# Side chains and fit in a minibinder for a Yersinia tail fiber assembly protein

Target, a Yersinia tail fiber assembly protein or one domain of it: MNAVLGFKNSVLHVDLGTQYQNAAKNLETGEWLDGNWIETSGPTTADIEHARAFHIAAANTEKSTLMSHASNMIDALSDEIEGLEEGGDDVSDKLRSDLKAWKQYRVKVKNINVSLSPDIEWPVVPE

Starting minibinder, 64 residues: SPLVTARDEDGNVIGTITRDDDGNYVAKVILDDDGTSVTVTLSSKLDAIMMLEVMRRILERINR

Folding the sequences together gives this model.
């Protein structure tokens, strides 16, 4: 089997927000629709609602993925700092700064409102 | 065994779709040799296929 987006008639790629038709493909005809409502047969109301629901699901997936990733980084950095302190070793300023940056990042990700999809500005990943 | 296995040009598995006991579709993307993966559950196969690409793009951004 091929990569996901290369599958003929099996893939609907929807780029939500300002470009509904750029990401949409008519699976019956094989035509890619542009991101403008420029055709007499543009997407139905049901298509638009489905695309919005999918975009919100994608934003939820991104938020969950970024939260898990940040938590893993925080746990790893916290464990490293704790290990150094218990061993009587110095903890570098970089380690403490990295931990702080990942904690601040996780707060920003937690506060993302997925209902604003697709108009979400995701915080920059530390490092 | 998965219903869909997505592979790259070299034949490496980059993602799968399985069906759970409730009849939903579980999309999983495997993005590195350490077995890092992201999963999401969807009610249609087409949505699961589209979500595989979304998940791949998220993990590319995390890894830069």
């Amino acid at each position: 089997m091929n990569a996901v987006l290369g599958f003929k008639n099996s893939v609907l790629h929807v780029d939500l927000g300002t470009q509904y038709q750029n990401a949409a493909k008519n699976l019956e005809t094989g035509e890619w629709l542009d991101g403008n409502w420029i055709e007499t047969s543009g997407p139905t109301t049901a298509d638009i609602e489905h695309a919005r629901a999918f975009h919100i699901a994608a934003a939820n997936t991104e938020k969950s993925t970024l939260m898990s990733h940040a938590s893993n980084m925080i746990d790893a950095l916290s464990d490293e700092i704790e290990g150094l302190e218990e061993g009587g070793d110095d903890v570098s300023d970089k380690l403490r700064s990295d931990l702080k940056a990942w904690k601040q990042y996780r707060v920003k990700v937690k506060n993302i409102n997925v209902s604003l999809s697709p108009d979400i500005e995701w915080p920059v990943v530390p490092e | 065994s998965p219903l869909v296995t997505a592979r790259d040009e070299d034949g490496n598995v980059i993602g799968t779709i399985t069906r759970d006991d409730d009849g939903n579709y579980v999309a999983k993307v495997i993005l590195d040799d350490d077995g890092t993966s992201v999963t999401v559950t969807l009610s249609s196969k087409l949505d699961a296929i589209m979500m595989l690409e979304v998940m791949r793009r998220i993990l590319e951004r995390i890894n830069r």

The site lies along a helical stretch of the target, running from His50 past Phe54, Ala57, Ala58 and Thr61 to Glu62, Thr65, Leu66 and His69. The binder lays its helix against this surface, with its fourth strand alongside. All structures and binding outcomes here come from computer prediction, and none is a laboratory measurement.

Each variant is made from and compared with the parent sequence, meaning the best design so far.

## The binder helix and its surroundings

Binder Leu52 sits in the helix and has no steady contact with the target. What does L52F do?

Prediction: Predicted binding is weaker, and the parent sequence stays. The variant cannot be placed reliably on the target. Leu52 may pack within the binder, where a rigid aromatic ring could fit less well.

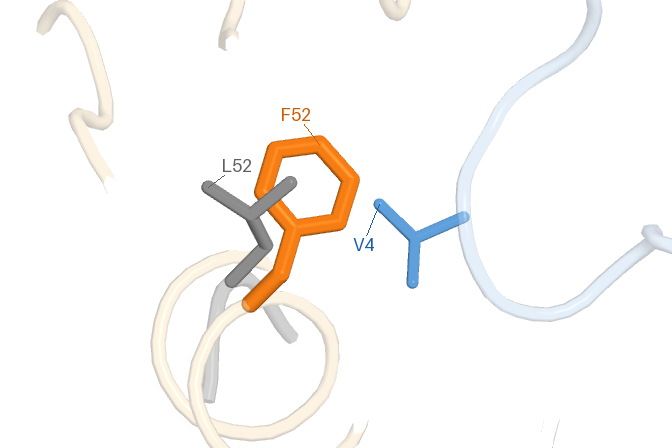
L52F on the parent's pose near target Val4, with the old side chain in gray, the new one in orange and target residues in blue. These views use one predicted model apiece and draw its polar contacts as dashes; a bond that most other predictions lack is treated as absent in the text.

In the same helix, Met50 touches target Val11, His13 and Phe54, while Met51 lies against Phe54, Ala57, Ala58 and Thr61. How does M50Q+M51W fare?

Prediction: Predicted affinity decreases sharply, and no dependable complex emerges. Glutamine brings a polar amide to a largely nonpolar contact, and tryptophan may crowd the target helix. Either change could be responsible.

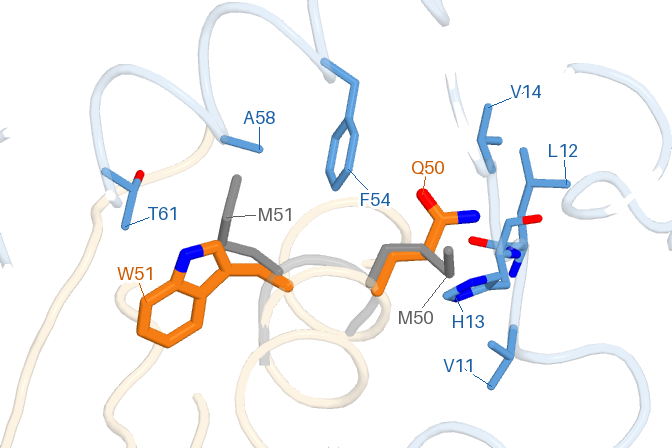
M50Q+M51W on the parent's pose, with target residues including Val11, His13, Phe54, Ala58 and Thr61.

What if binder Leu52, which has no regular partner on the target, becomes smaller and more polar through L52T?

Prediction: This change is predicted to diminish binding, and the docking is uncertain. Threonine offers less nonpolar surface and suits helices poorly. Together with L52F, the result suggests that leucine's shape supports the binder's fold.

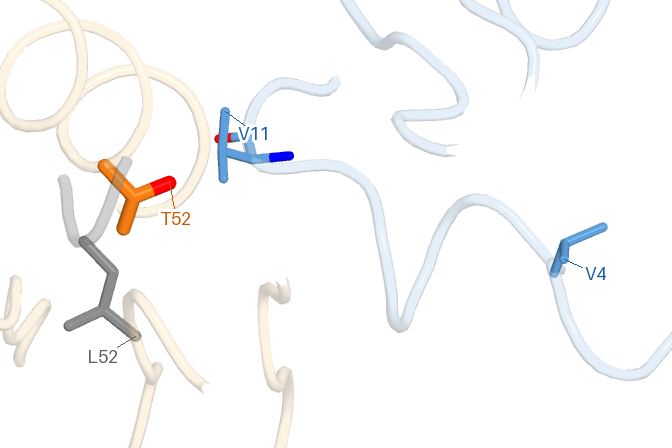
L52T with target Val4 and Val11.

Neither Val4, in the binder's first strand, nor its Leu52 holds on to the target. What follows from V4W+L52K?

Prediction: Predicted binding is much weaker, with no trustworthy pose to inspect. A charge at position 52 could disturb internal packing, but so could the bulky tryptophan, and their effects cannot be separated.

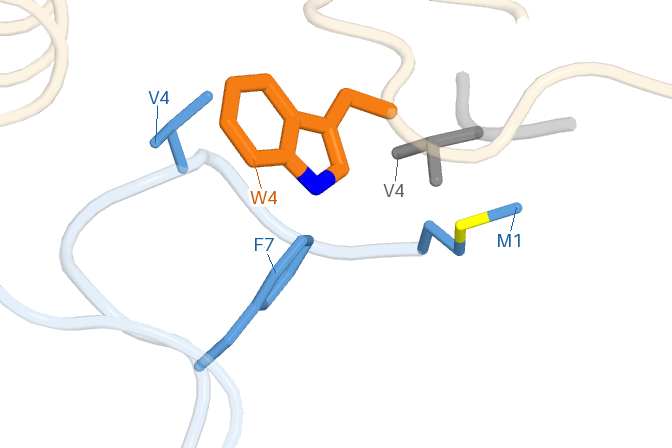
Binder V4W on the parent's pose, with target Met1, Val4 and Phe7.

Leu46, near the start of the binder helix, makes no consistent target contact. Does the negative charge of L46E matter?

Prediction: Predicted affinity is about the same, so the change is not kept. In a shifted pose, Glu46 rests against target Lys8 and forms a salt bridge with it, and binder Leu42 meets target Phe54. An exposed salt bridge may barely repay the cost of taking water away from its charges.

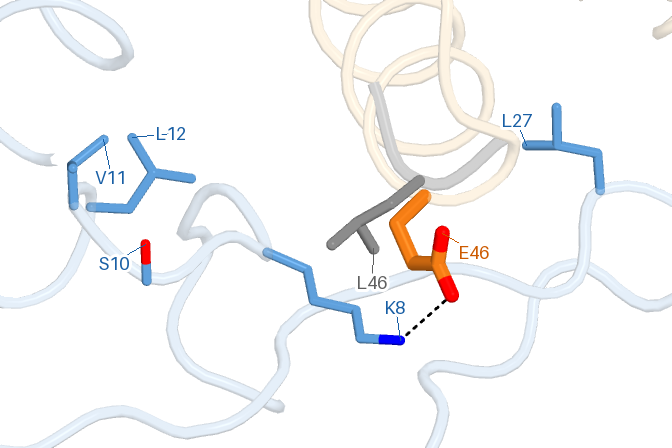
L46E with target Lys8, Ser10, Val11, Leu12 and Leu27.

How does L46V, which shortens the same unengaged binder leucine, compare with the parent sequence?

Prediction: Predicted binding is essentially unchanged, and leucine stays. The pose moves, but Val46 finds no steady partner. In this parent, the position appears to tolerate quite different side chains.

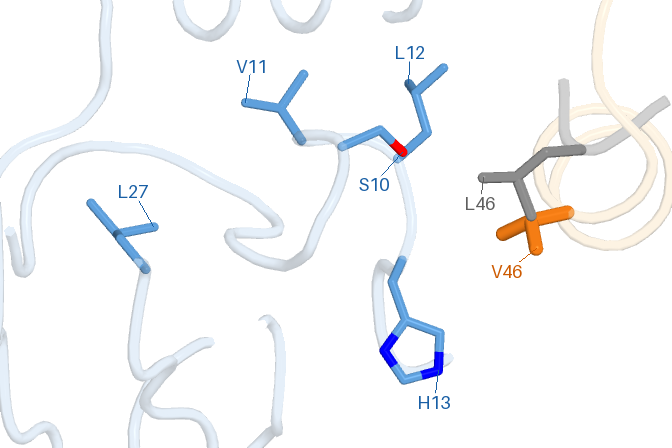
L46V with target Ser10, Val11, Leu12, His13 and Leu27.

## Polar contacts and the neighboring strands

Arg61 in the binder helix forms a salt bridge with target Glu62. What is the effect of R61L?

Prediction: Expected affinity decreases steeply, and the binder's placement becomes unclear. Leucine cannot pair with a carboxylate, so loss of the salt bridge is the likely cause.

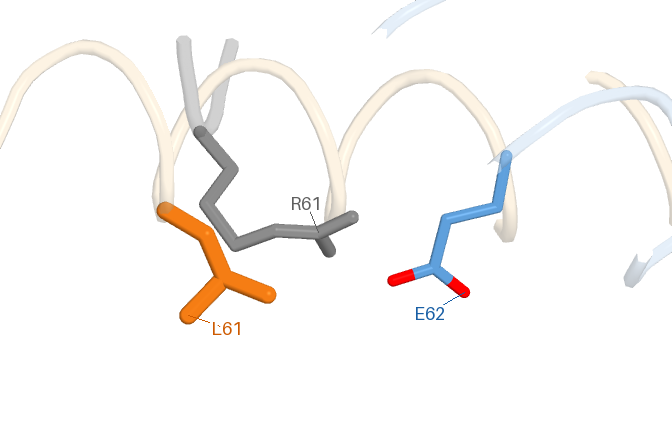
R61L with target Glu62.

Binder Ala6, in the first strand, and Thr36, in the fourth, both lack steady target contacts. What does A6S+T36N do?

Prediction: Predicted binding is stronger, and this variant becomes the parent sequence. The pose adjusts and Asn36 just grazes target Asn72, while Ser6 gains no partner. So faint a contact hardly explains the gain, and neither change can be credited alone.

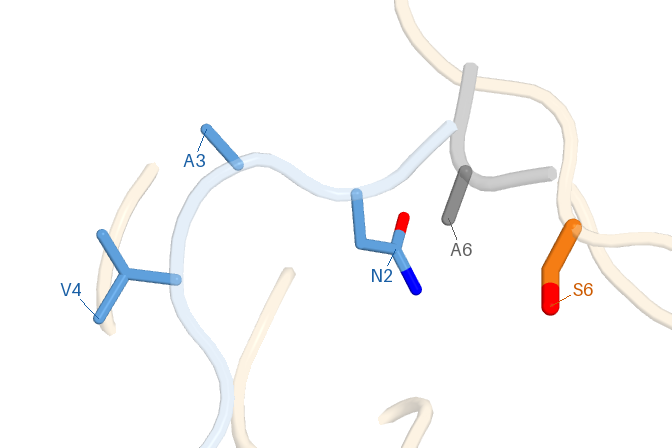
A6S with target Asn2, Ala3 and Val4.

Binder Val4 in the first strand and Glu53 in the helix have no lasting contact with the target. How does V4L+E53I fare?

Prediction: The pair is predicted to diminish binding greatly and yields no reliable complex. Leucine might crowd the fold, or isoleucine might remove a useful surface charge, but the contacts offer no explanation.

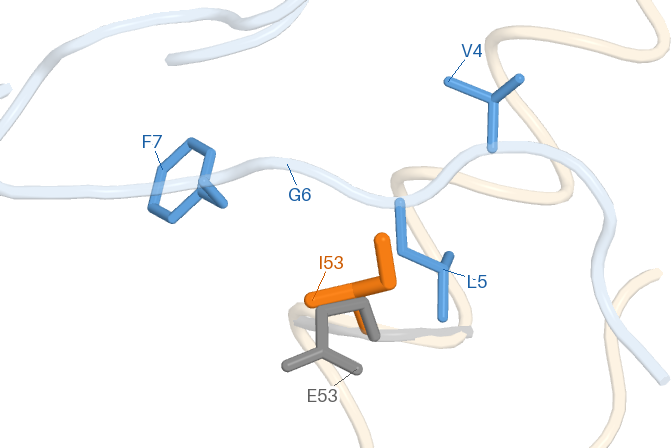
E53I on the parent's pose, with target Val4, Leu5, Gly6 and Phe7.

Asp47, early in the binder helix, hydrogen bonds to target His50 and leans on Phe54. What happens with D47Q?

Prediction: Predicted binding is far weaker, and the bound geometry is unresolved. Glutamine can also form hydrogen bonds, but it is longer and neutral. The contact with His50 probably depends on aspartate's short reach, its charge or both.

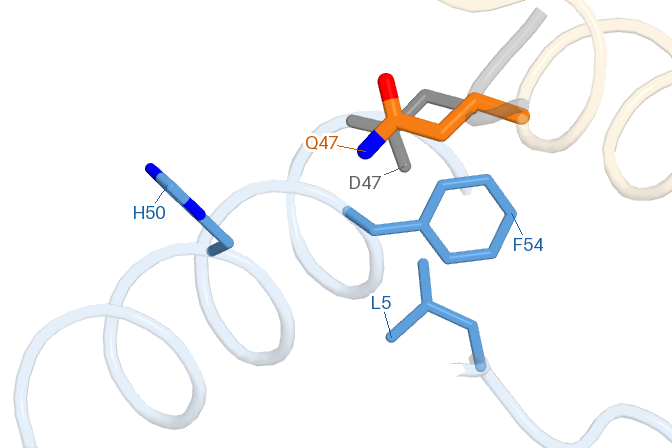
D47Q with target Leu5, His50 and Phe54.

## The nonpolar surface along the target helix

Binder Met51 lies across target Phe54, Ala57, Ala58 and Thr61. What does the aromatic ring of M51F do here?

Prediction: A large decrease in predicted affinity follows, with no convincing pose. The small target alanines form a shallow surface close to the backbone, which flexible methionine can probably follow better than a rigid ring.

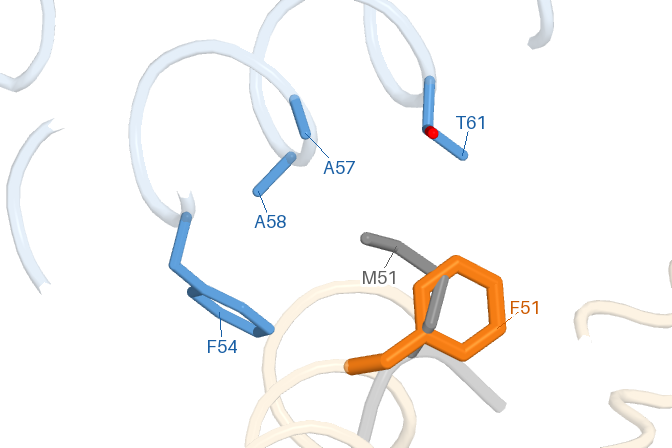
M51F with target Phe54, Ala57, Ala58 and Thr61.

Val40, in the binder's fourth strand, rests on target Thr61. What comes of trimming it with V40A?

Prediction: Predicted binding holds about level, and the parent sequence keeps valine. The pose shifts, leaving Ala40 only brushing Thr61. This strand contact seems dispensable, perhaps because the binder helix also covers that threonine.

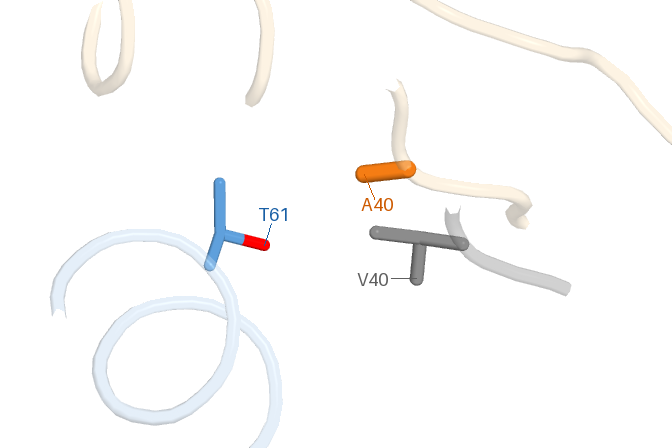
V40A with target Thr61.

Binder Asp32 is a loop residue without a steady target partner, whereas Met51 covers target Phe54, Ala57, Ala58 and Thr61. How does D32H+M51I compare?

Prediction: Modelled binding is much weaker, and the variant has no well-defined placement. Isoleucine branches near the backbone and may lack methionine's reach. That fits the other results at position 51, although D32H could contribute.

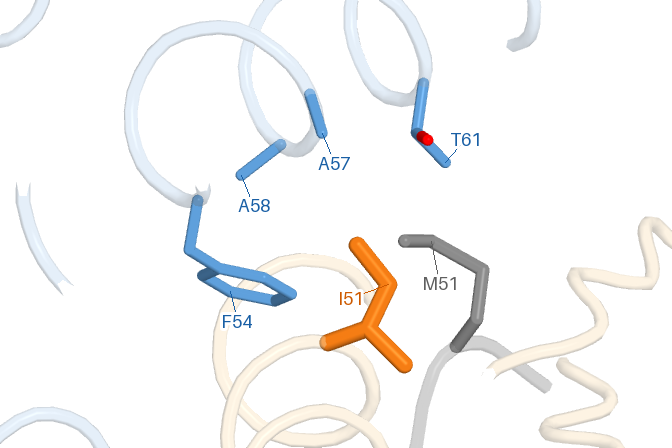
M51I with target Phe54, Ala57, Ala58 and Thr61.

Ile62, near the end of the binder helix, sits against target Leu66 and His69. What does L-shaped or flat packing matter here if the change is I62Y?

Prediction: Tyrosine is predicted to diminish binding severely, and its contacts cannot be read with confidence. Its long ring and polar hydroxyl may be hard to accommodate where a compact aliphatic side chain fits.

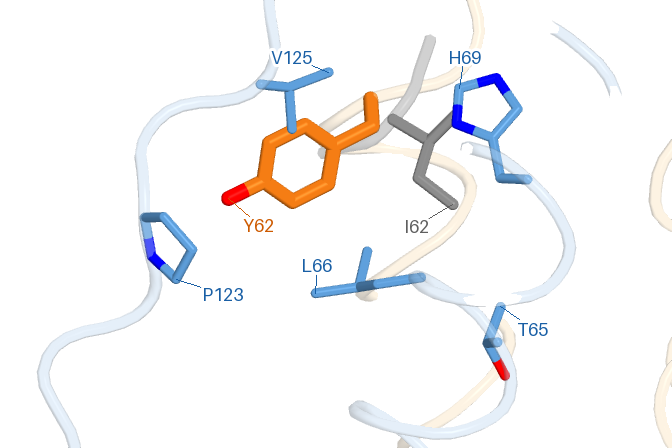
I62Y on the parent's pose, with target Thr65, Leu66, His69, Pro123 and Val125.

## The helix contact face and its flanks

Arg56 in the binder helix has no steady contact with the target. What is the result of R56L?

Prediction: Predicted affinity increases, and R56L joins A6S+T36N in the parent sequence. The pose changes, but Leu56 does not engage the target either, so direct contacts do not explain the gain. Leucine might help settle the helix against the rest of the binder.

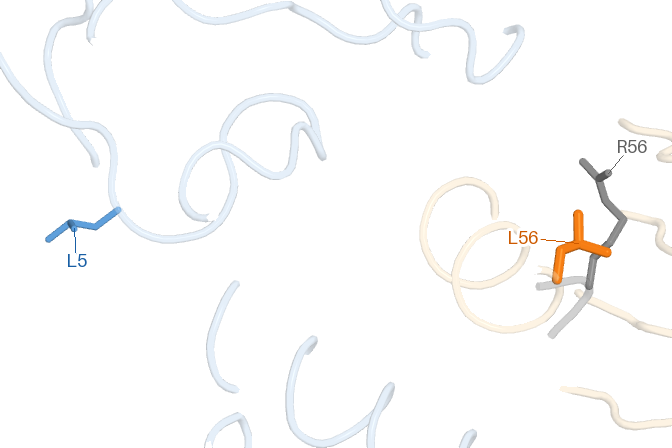
R56L with target Leu5.

In this parent, binder Met51 still spans target Phe54, Ala57, Ala58 and Thr61. How does M51F fare alongside Leu56?

Prediction: Once again, predicted binding is far weaker and no reliable arrangement appears. The same outcome in two backgrounds supports the inference that the ring fits this patch poorly.

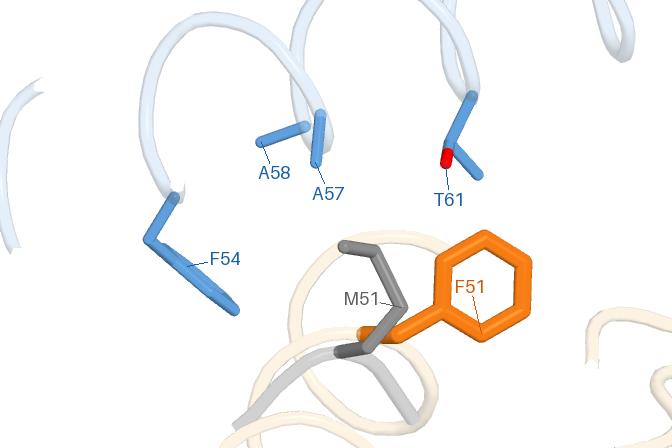
M51F on the parent's pose, with target Phe54, Ala57, Ala58 and Thr61.

Binder Leu42 in the fourth strand and Leu46 in the helix make no persistent target contacts in this parent. What does L42V+L46E do?

Prediction: Predicted affinity decreases greatly. The pose shifts, neither new side chain finds a steady partner, and binder Val54 loses its contact with target Phe54. Since L46E alone makes little difference in the starting design, suspicion falls on L42V. However, the parent differs and Glu46 now lacks its salt bridge to target Lys8, so the cause remains open.

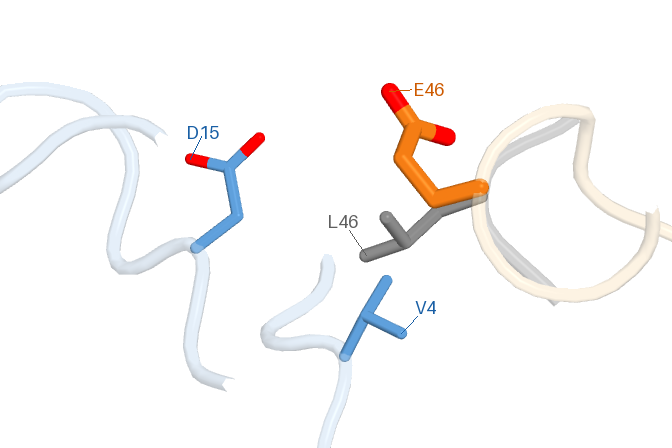
L46E with the parent laid onto the variant's pose, beside target Val4 and Asp15.

Leu59 lies late in the binder helix, without a regular target contact. What happens when L59R places a charge there?

Prediction: The change is predicted to boost binding and is carried forward. Arg59 has no steady target partner itself, but the binder repositions. Its Leu31 meets target Thr65, Arg61 lies against Trp122, and Ile62 regains Leu66. Meanwhile, binder Val38 leaves target Thr65 and Met55 leaves Thr61. The benefit probably comes indirectly, through this rearranged packing.

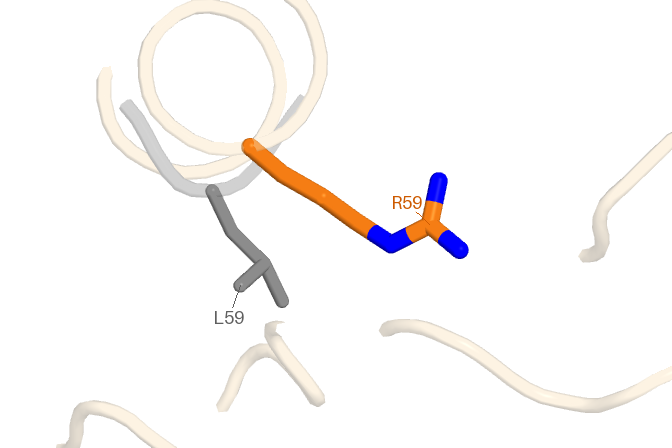
L59R, with no target residue close enough to be drawn.

## What this target wants from a binder

The best design carries A6S+T36N+R56L+L59R. Its interface is modelled with confidence, and its predicted binding is much stronger than that of the starting design.

Its sequence is: SPLVTSRDEDGNVIGTITRDDDGNYVAKVILDDDGNSVTVTLSSKLDAIMMLEVMLRIRERINR

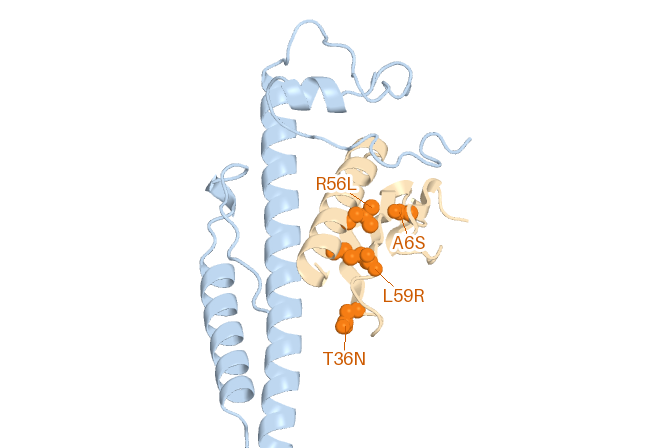
The whole complex, with the target in pale blue, the binder in pale orange and side chains that differ from the start as orange spheres.

The predictions favor a binder helix with a closely fitted nonpolar face between two polar anchors. At one end, short, acidic Asp47 hydrogen bonds to target His50. At the other, long, basic Arg61 pairs with target Glu62 and rests on Trp122. Between them, flexible Met51 covers target Phe54, Ala57, Ala58 and Thr61, while just beyond Arg61, compact Ile62 meets target Leu66 and His69.

Binder Met50, Val54 and Ile58 complete the nonpolar face. At the margins, binder Leu46 and Ile49 touch target Trp32, Leu31 touches Thr65, and Arg64 forms a salt bridge with Glu127. No variant isolates the value of these contacts.

The predictions argue against aromatic rings at binder positions 51 and 62, against neutral replacements for either anchor, and against changing Leu52, which may support the fold. Positions 40 and 46 tolerate the single changes tried. The favored changes all lie outside the main contact face and come with shifts in pose, which suggests preserving that face while varying the residues around it. Such variation needs care, since several changes there are also predicted to diminish binding greatly.